# An antibody Fv against Streptomyces IscX

The starting design is an antibody Fv modelled against a largely helical surface of the Fe-S assembly protein IscX from Streptomyces. Every structure and outcome here is computed, with no affinity measurement behind it.

Target: MRWTDIEEIAAALAEQHPTTRPVTADLVRIRDWAAGLTGFSDDPSRCNARLLESIQLAWSDRTTVREDRAG

Starting design: VH: QITLKESGPTLVKPTQTLTLTCTFSGFSLTTGIVEISWIRQPPGKALEWLASILSDDFKSYNPSLKSRLTVTKDTSKNQVVLTMTNMDPVDTATYYCARIDGVGLDYWGQGTLVTVSS VL: DIQMTQSPSSLSTSVGDRVTITCRASQDIIHFLAWYQQKPGKAPKLLIYDTSNLQSGVASRFSGSGSGTDFTFTISSLQPEDVATYFCQQLITKPSTFGQGTKLEIK

The two are predicted to dock like this:
């Protein structure tokens, strides 16, 4: 799992942080949590802010989809 | 009213160490996700990213130059400092500091030409 | 590292002509690509971010498209003030890499 695997990272973050609202996690925290995921095999210093925002959005979309199904 | 400005020597001899300072205003590196990058452009050539530093002191370096580069910040002075060791004539370039967020809020300094010559 | 290959390296055309510049990434960069204009002695100016989003204050004759590895920058009707070098930048991972540039001139 590498930085460019945005959807895979987002899925793992949603699994590990099921009660976290993604919009409330700052990008520094998202960077550190993603780099600590089991199976992460990329250089932590290779991320940039735009990539982290895309991970946050993908993570948020997964939470929104779950909430929509409850309705 | 966000501005950045590069300062430092314009002429450096081969083997010397270059130290460049980026002084910025209109924002702070104390909180949030703010990233300052150093980028150079040899005359008539492509831009090359060198290094960056985040608000939380997280640092990244171009792997091809990593052994020669150091980036630091002084948040009380609104400054970021680049040090590049063992300068060579091929390092002659305009050096920029920039805040590049990738979502349309890019701010660049005017650049400083550094010439490496005997 | 992700290499960005830009084509053509130079272009000379007439005022009013359509200009097309392409940029190819060596790896999938999804949509994390910016286009810049640079005039001699000046810092780069951002024109387009995220492949197709026009920066505030940039003329509507500039546009971008593409995804994955293949990207296109277009000037719909070249104006005299558009004489510059244009280049792309990938922003998906570090080192953030730039195309070598396209020097645009008017005949």
């Amino acid at each position: 799992m590498r930085w460019t695997d945005i959807e895979e990272i987002a899925a793992a973050l949603a699994e590990q942080h099921p009660t976290t609202r993604p919009v409330t996690a700052d990008l520094v925290r998202i960077r550190d949590w993603a780099a600590g995921l089991t199976g992460f095999s990329d250089d932590p210093s290779r991320c940039n802010a735009r990539l982290l925002e895309s991970i946050q959005l993908a993570w948020s979309d997964r939470t929104t989809v779950r909430e929509d199904r409850a309705g | 009213q966000i501005t950045l400005k590069e300062s430092g020597p314009t002429l450096v001899k081969p083997t010397q160490t270059l130290t460049l300072t980026c002084t910025f205003s209109g924002f702070s590196l104390t909180t949030g996700i703010v990233e300052i990058s150093w980028i150079r452009q040899p005359p008539g050539k492509a831009l090359e990213w060198l290094a960056s530093i985040l608000s939380d002191d997280f640092k990244s370096y171009n792997p091809s130059l990593k052994s020669r580069l150091t980036v630091t910040k002084d948040t009380s002075k609104n400054q970021v400092v680049l040090t590049m060791t063992n300068m060579d004539p091929v390092d002659t370039a305009t050096y920029y500091c920039a805040r590049i967020d990738g979502v349309g809020l890019d701010y660049w300094g005017q650049g400083t030409l550094v010439t490496v010559s005997s | 590292d992700i290499q960005m290959t830009q084509s053509p390296s130079s272009l000379s055309t007439s005022v009013g002509d359509r200009v097309t510049i392409t940029c190819r990434a060596s790896q999938d960069i999804i949509h994390f690509l910016a286009w810049y204009q640079q005039k001699p002695g000046k810092a780069p100016k951002l024109l387009i971010y995220d492949t197709s989003n026009l920066q505030s204050g940039v003329a509507s004759r500039f546009s971008g498209s593409g995804s994955g590895t293949d990207f296109t920058f277009t000037i719909s009707s070249l104006q005299p003030e558009d004489v510059a070098t244009y280049f792309c930048q990938q922003l998906i991972t570090k080192p953030s890499t730039f195309g070598q540039g396209t020097k645009l001139e008017i005949k």

Binder residues carry H: (heavy) or L: (light), and target residues have no prefix. Numbering is sequential along each chain and follows no antibody scheme.

The heavy chain meets Leu27, Val28, Arg31 and Ser45. The light chain covers Thr4, Ile6, Arg50, Ser54 and the stretch from Arg46 to Asn48. Each candidate is made from, and compared with, the best design so far, called the incumbent.

## The CDR3 loops and CDR-H1

L:Lys94 lies along Arg46, Cys47 and Asn48, hydrogen bonding to Arg46 and the Cys47 backbone. Is L:K94Y expected to increase affinity?

No, a decrease is expected. The candidate cannot be placed reliably, so it is only a guess that the ring is too bulky here.

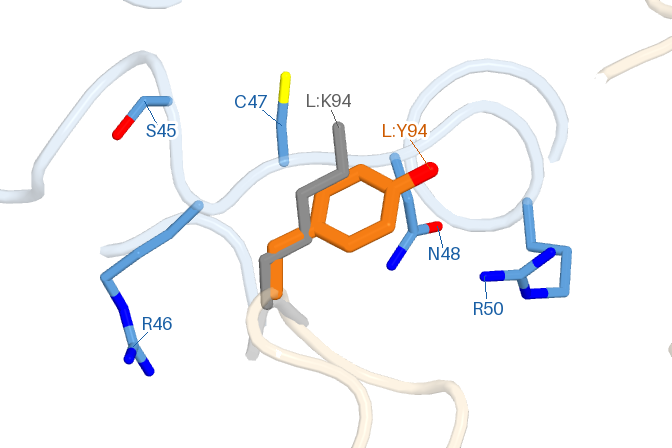
L:K94Y is shown with the old side chain gray, the new one orange, and target residues Ser45 to Asn48 and Arg50 blue. These views use one predicted model apiece and draw its polar contacts as dashes; only those that persist from model to model count as bonds in the text.

H:Asp101 has no lasting contact with the target. Is H:D101L likely to gain or lose affinity?

Likely neither, and the incumbent stays. Leucine also finds no steady partner, which may explain the indifference. Elsewhere, H:Ile33 picks up Ala49 while L:Phe32 leaves Ser54.

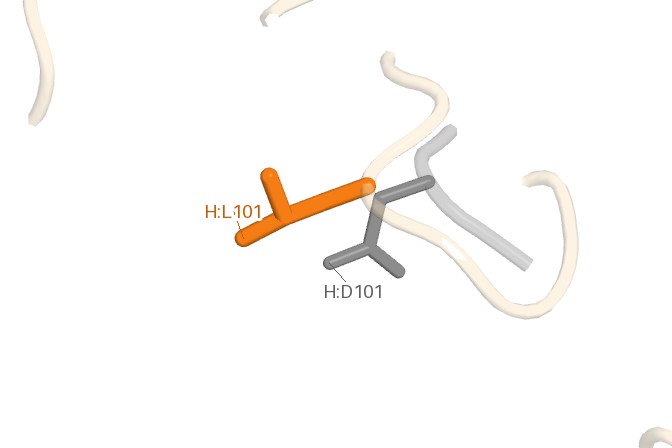
H:D101L is shown with no target residue near enough to draw.

H:Ile33 rests against Leu27 and Val28. Does H:I33R improve predicted binding over the incumbent?

Yes, predicted binding improves, and the substitution is kept. Arginine still touches Leu27 and adds a salt bridge to Glu53 and a hydrogen bond to Gln56. Reaching these polar partners apparently outweighs the loss of H:Asp56's salt bridge to Arg31.

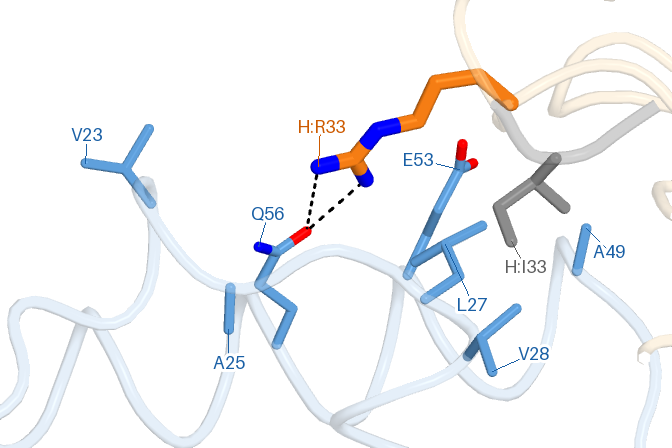
H:I33R is shown with Leu27, Val28, Glu53 and Gln56.

L:Ile92 sits against Thr4. Is the computed effect of L:I92Y on affinity positive, negative or null?

Strongly negative in the prediction. No dependable pose emerges, so contacts cannot explain it, though the space beside Thr4 may not fit a ring.

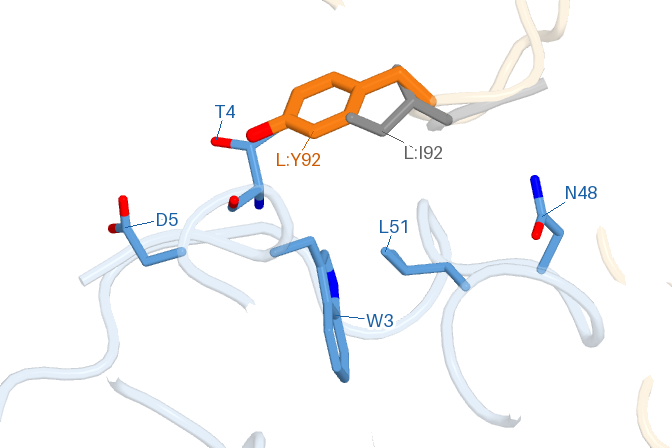
L:I92Y is laid onto the earlier pose beside Trp3, Thr4, Asn48 and Leu51.

L:Lys94 follows the target from Arg46 to Asn48. Should L:K94N be expected to raise affinity?

Yes, an increase is expected, and this candidate becomes the incumbent. Asparagine keeps the backbone pairing with Arg46 and the hydrogen bond to the Cys47 backbone. Elsewhere, L:Gln27 bonds to Arg46 and H:Glu35 trades Ala49 for a salt bridge with Arg50. A short, neutral amide plausibly suits this arginine-flanked site better than another positive charge.

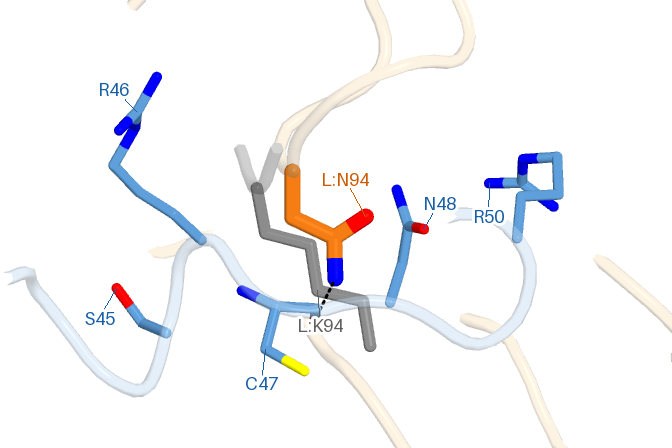
L:K94N is shown with Ser45, Arg46, Cys47, Asn48 and Arg50.

## Around Arg46 and the adjoining helix

H:Arg33 engages Leu27, Glu53 and Gln56, while L:Phe32 in CDR-L1 now touches Ile6. Is H:R33I/L:F32L likely to gain or lose affinity?

It is likely to lose affinity. Isoleucine touches Glu53 but can neither pair with its charge nor bond to Gln56, and L:Leu32 meets Arg50. The missing arginine is a reasonable suspect, given its earlier benefit, but this pair does not separate the effects.

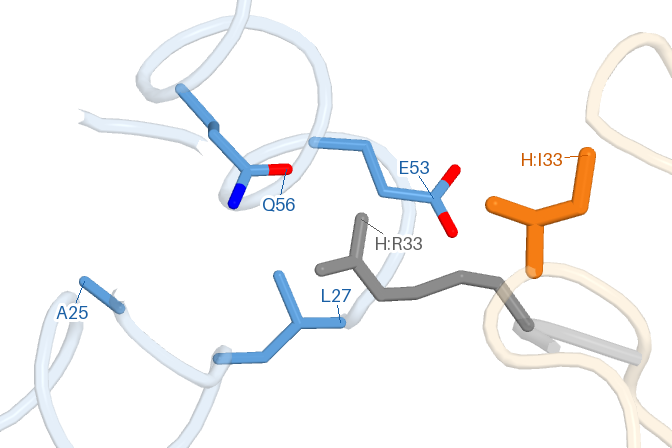
H:R33I is shown with Ala25, Leu27, Glu53 and Gln56.

L:Asn94 hydrogen bonds to the backbones of Arg46 and Cys47. Compared with the incumbent, does L:N94S improve modelled binding?

No, modelled binding declines. Serine holds on to Arg46 but loses the Cys47 bond, and L:Gln27 releases Arg46. It is probably too short for a backbone that both lysine and asparagine reach.

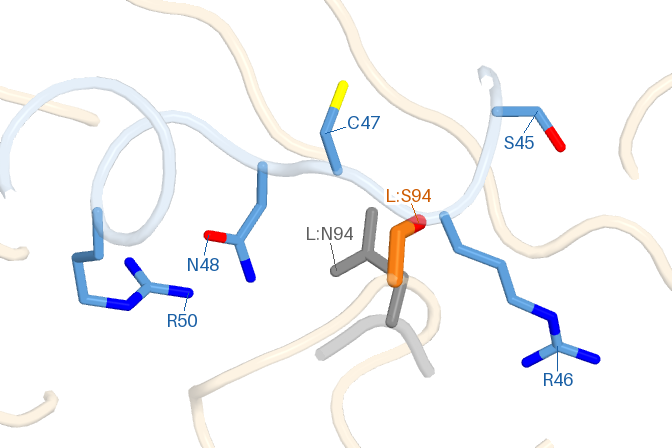
L:N94S is shown with Ser45, Arg46, Cys47 and Asn48.

H:Leu54 in CDR-H2 touches Ala49, and L:Thr93 leans on Arg46. Is the predicted effect of H:L54R/L:T93I on affinity positive, negative or null?

About null in the prediction, so neither is kept. H:Arg54 contacts Leu27 and Ala49 and forms a salt bridge with Glu53, but H:Arg33 loses Leu27 and Gln56. L:Ile93 only grazes the target. Gains and losses may cancel, with the arginines competing for one patch.

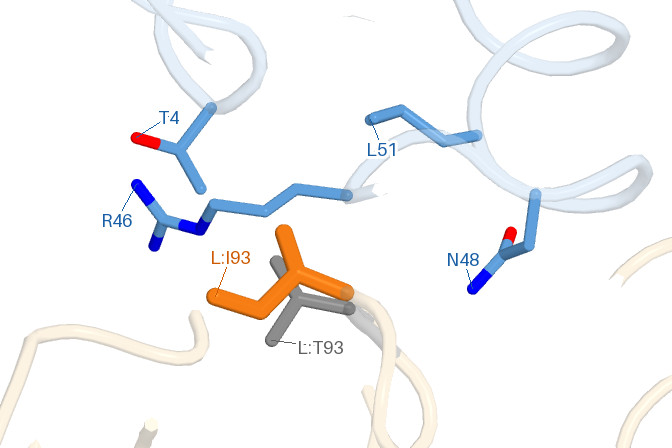
L:T93I is shown with Thr4, Arg46, Asn48 and Leu51.

H:Leu54 still touches Ala49, and L:Phe32 touches Ile6. Is H:L54F/L:F32L expected to increase affinity?

Yes, a large increase is expected, and both are carried forward. In a shifted pose, H:Phe54 nestles among Val28, Ala49 and Leu52, and L:Leu32 among Ile6, Arg50, Leu51 and Ser54. The H:Gly32 backbone now bonds to those of Leu27 and Val28. Better nonpolar fit is the likely reason, although neither substitution is tested alone.

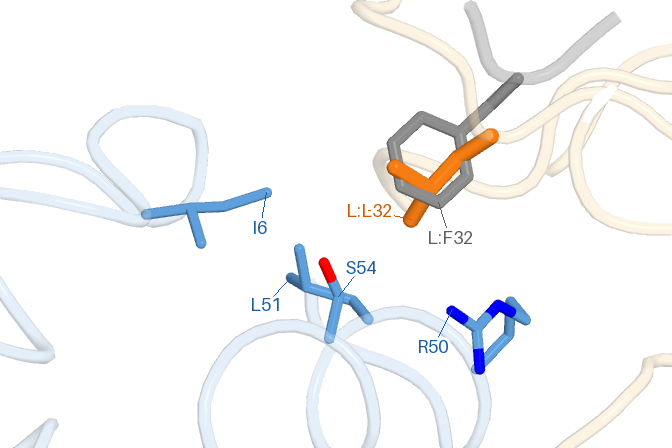
L:F32L is shown with Ile6, Arg50, Leu51 and Ser54.

## CDR-H2 and the CDR1 loops

H:Phe58 lies against Arg31, Pro44 and Ser45. Is H:F58E likely to gain or lose affinity?

It is likely to lose a great deal. Glutamate makes no stable contact, the pose moves, and the H:Gly32 backbone bonds disappear. A carboxylate apparently cannot replace the ring's broad surface, even with Arg31 as a possible partner.

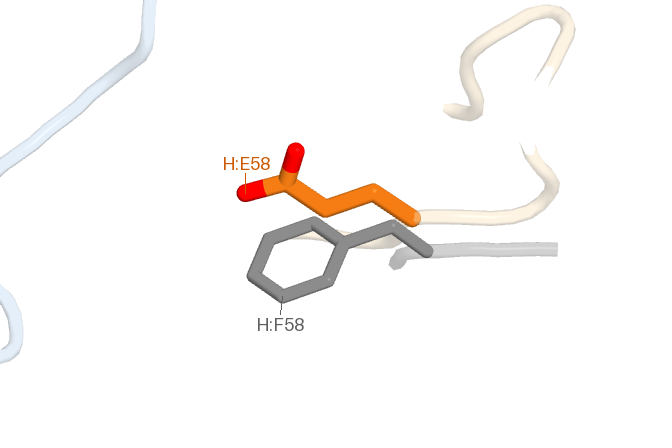
H:F58E is shown with the earlier binder laid onto the candidate's pose and no target residue in range.

H:Asp56 touches Val28 and again forms a salt bridge with Arg31, but sits near the like charge of Asp32. Does H:D56S improve predicted binding over the incumbent?

No, predicted binding falls sharply. With no trustworthy pose to inspect, the tentative reading is that attraction to Arg31 matters more than repulsion from Asp32.

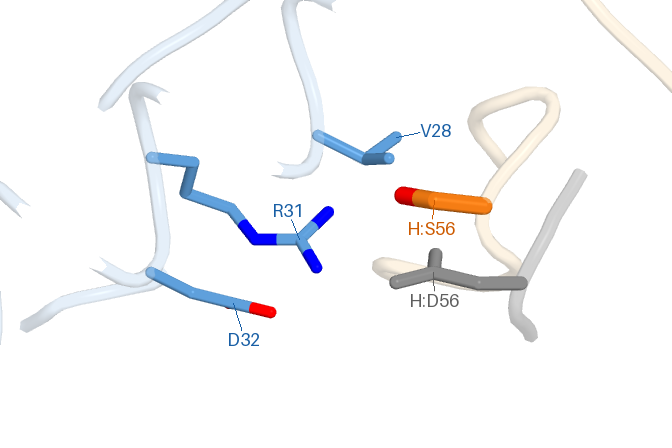
H:D56S is laid onto the earlier pose beside Val28, Arg31 and Asp32.

H:Arg33 bonds to Glu53 and Gln56, while H:Phe54 contacts Val28, Ala49 and Leu52. Is the computed effect of H:R33E/H:F54S on affinity positive, negative or null?

The computed effect is strongly negative. The pose shifts, H:Glu33 brings a negative charge up to Glu53, and H:Ser54 scarcely reaches Ala49. Repulsion and lost packing could both contribute, in unknown shares.

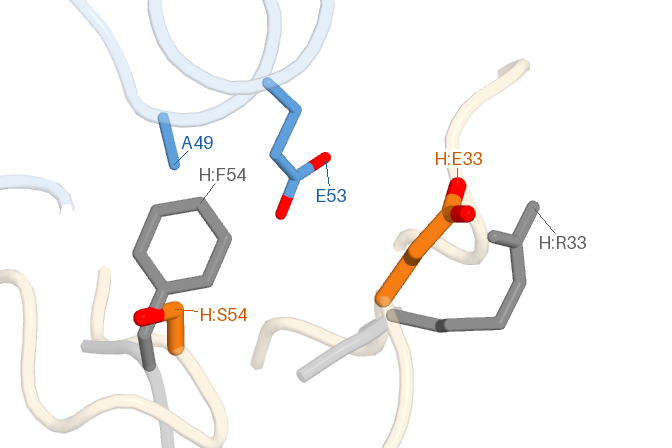
H:R33E/H:F54S is shown with Ala49 and Glu53, the earlier binder laid onto the candidate's pose.

L:His31 only brushes Ser54. Is L:H31N expected to raise affinity?

No, a large decrease is expected. Asparagine has no persistent contact, and the binder repositions, losing the H:Gly32 backbone bonds. Histidine's faint contact does not explain so large an effect.

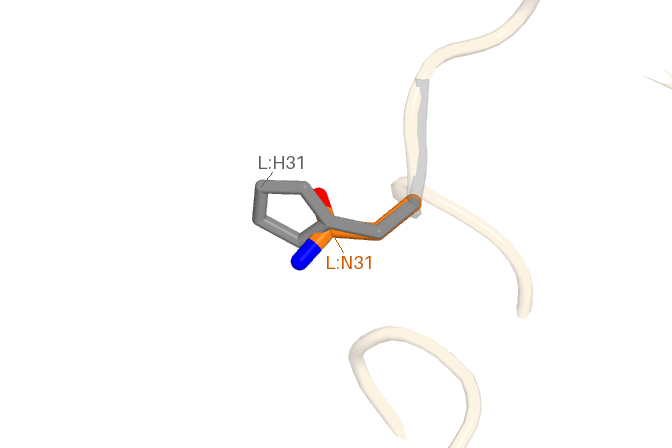
L:H31N is shown with the earlier binder laid onto the candidate's pose and no target residue close enough to draw.

H:Phe58 spans Arg31, Pro44 and Ser45. Is H:F58W likely to gain or lose affinity?

A large loss is likely. Tryptophan retains Arg31 and Pro44 but gives up Ser45. The larger ring may fit poorly, though this modest contact change hardly accounts for the drop.

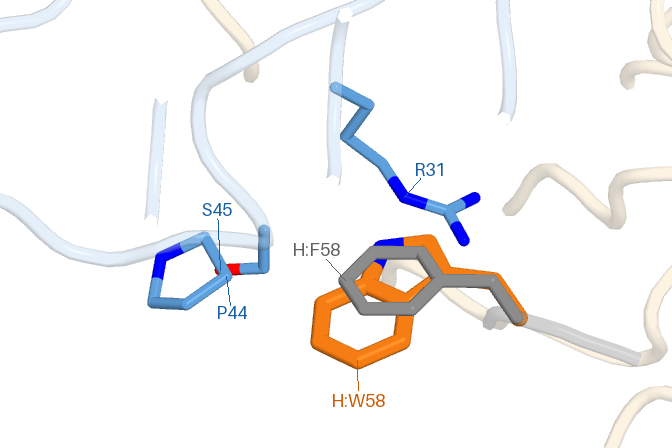
H:F58W is shown with Arg31, Pro44 and Ser45.

H:F58Y adds a hydroxyl to that same ring beside Arg31, Pro44 and Ser45. Does modelled binding improve on the incumbent's?

No, modelled binding declines steeply. Tyrosine keeps Arg31 but exchanges Pro44 and Ser45 for Asn48 and Leu52. Every replacement tried here loses Ser45, suggesting a site closely matched to a plain phenyl ring.

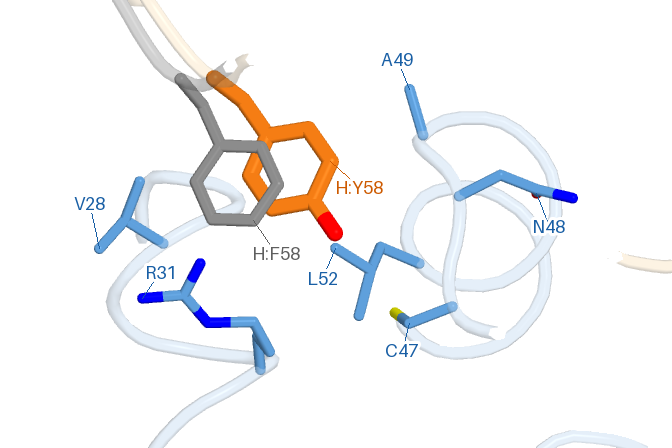
H:F58Y is shown with Arg31, Asn48 and Leu52, the earlier binder laid onto the candidate's pose.

## The whole interface

The best design is H:I33R/H:L54F/L:F32L/L:K94N. It has a confidently modelled interface and is predicted to bind far better than the start.

Final design: VH: QITLKESGPTLVKPTQTLTLTCTFSGFSLTTGRVEISWIRQPPGKALEWLASIFSDDFKSYNPSLKSRLTVTKDTSKNQVVLTMTNMDPVDTATYYCARIDGVGLDYWGQGTLVTVSS VL: DIQMTQSPSSLSTSVGDRVTITCRASQDIIHLLAWYQQKPGKAPKLLIYDTSNLQSGVASRFSGSGSGTDFTFTISSLQPEDVATYFCQQLITNPSTFGQGTKLEIK

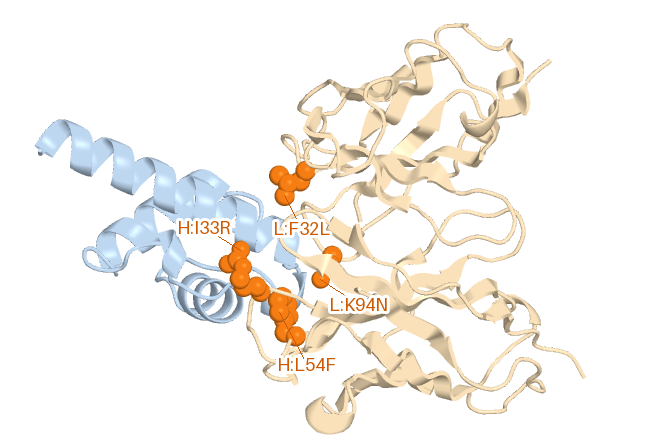
The final complex is shown with the target pale blue, the binder pale orange and the substituted side chains as orange spheres.

On the heavy chain, the predictions favor a long positive side chain at H:33 for Glu53 and Gln56, and aspartate at H:56 for Arg31. They favor phenylalanine at H:58 against Arg31, Pro44 and Ser45. On the light chain, they favor a compact amide at L:94 that reaches the Cys47 backbone, along with the original L:Ile92 and L:His31. H:Phe54 and L:Leu32 are favored as a pair, covering the nonpolar patches around Leu52 and Ile6 in a pose that lets H:Gly32 bond to the target's backbone.

The predictions argue against tyrosine at L:92 or L:94, serine at H:56 or L:94, and glutamate or a larger ring at H:58. They also disfavor an acid facing Glu53 combined with a small residue at H:54. As L:His31 suggests, a residue with little direct contact is not necessarily free to change.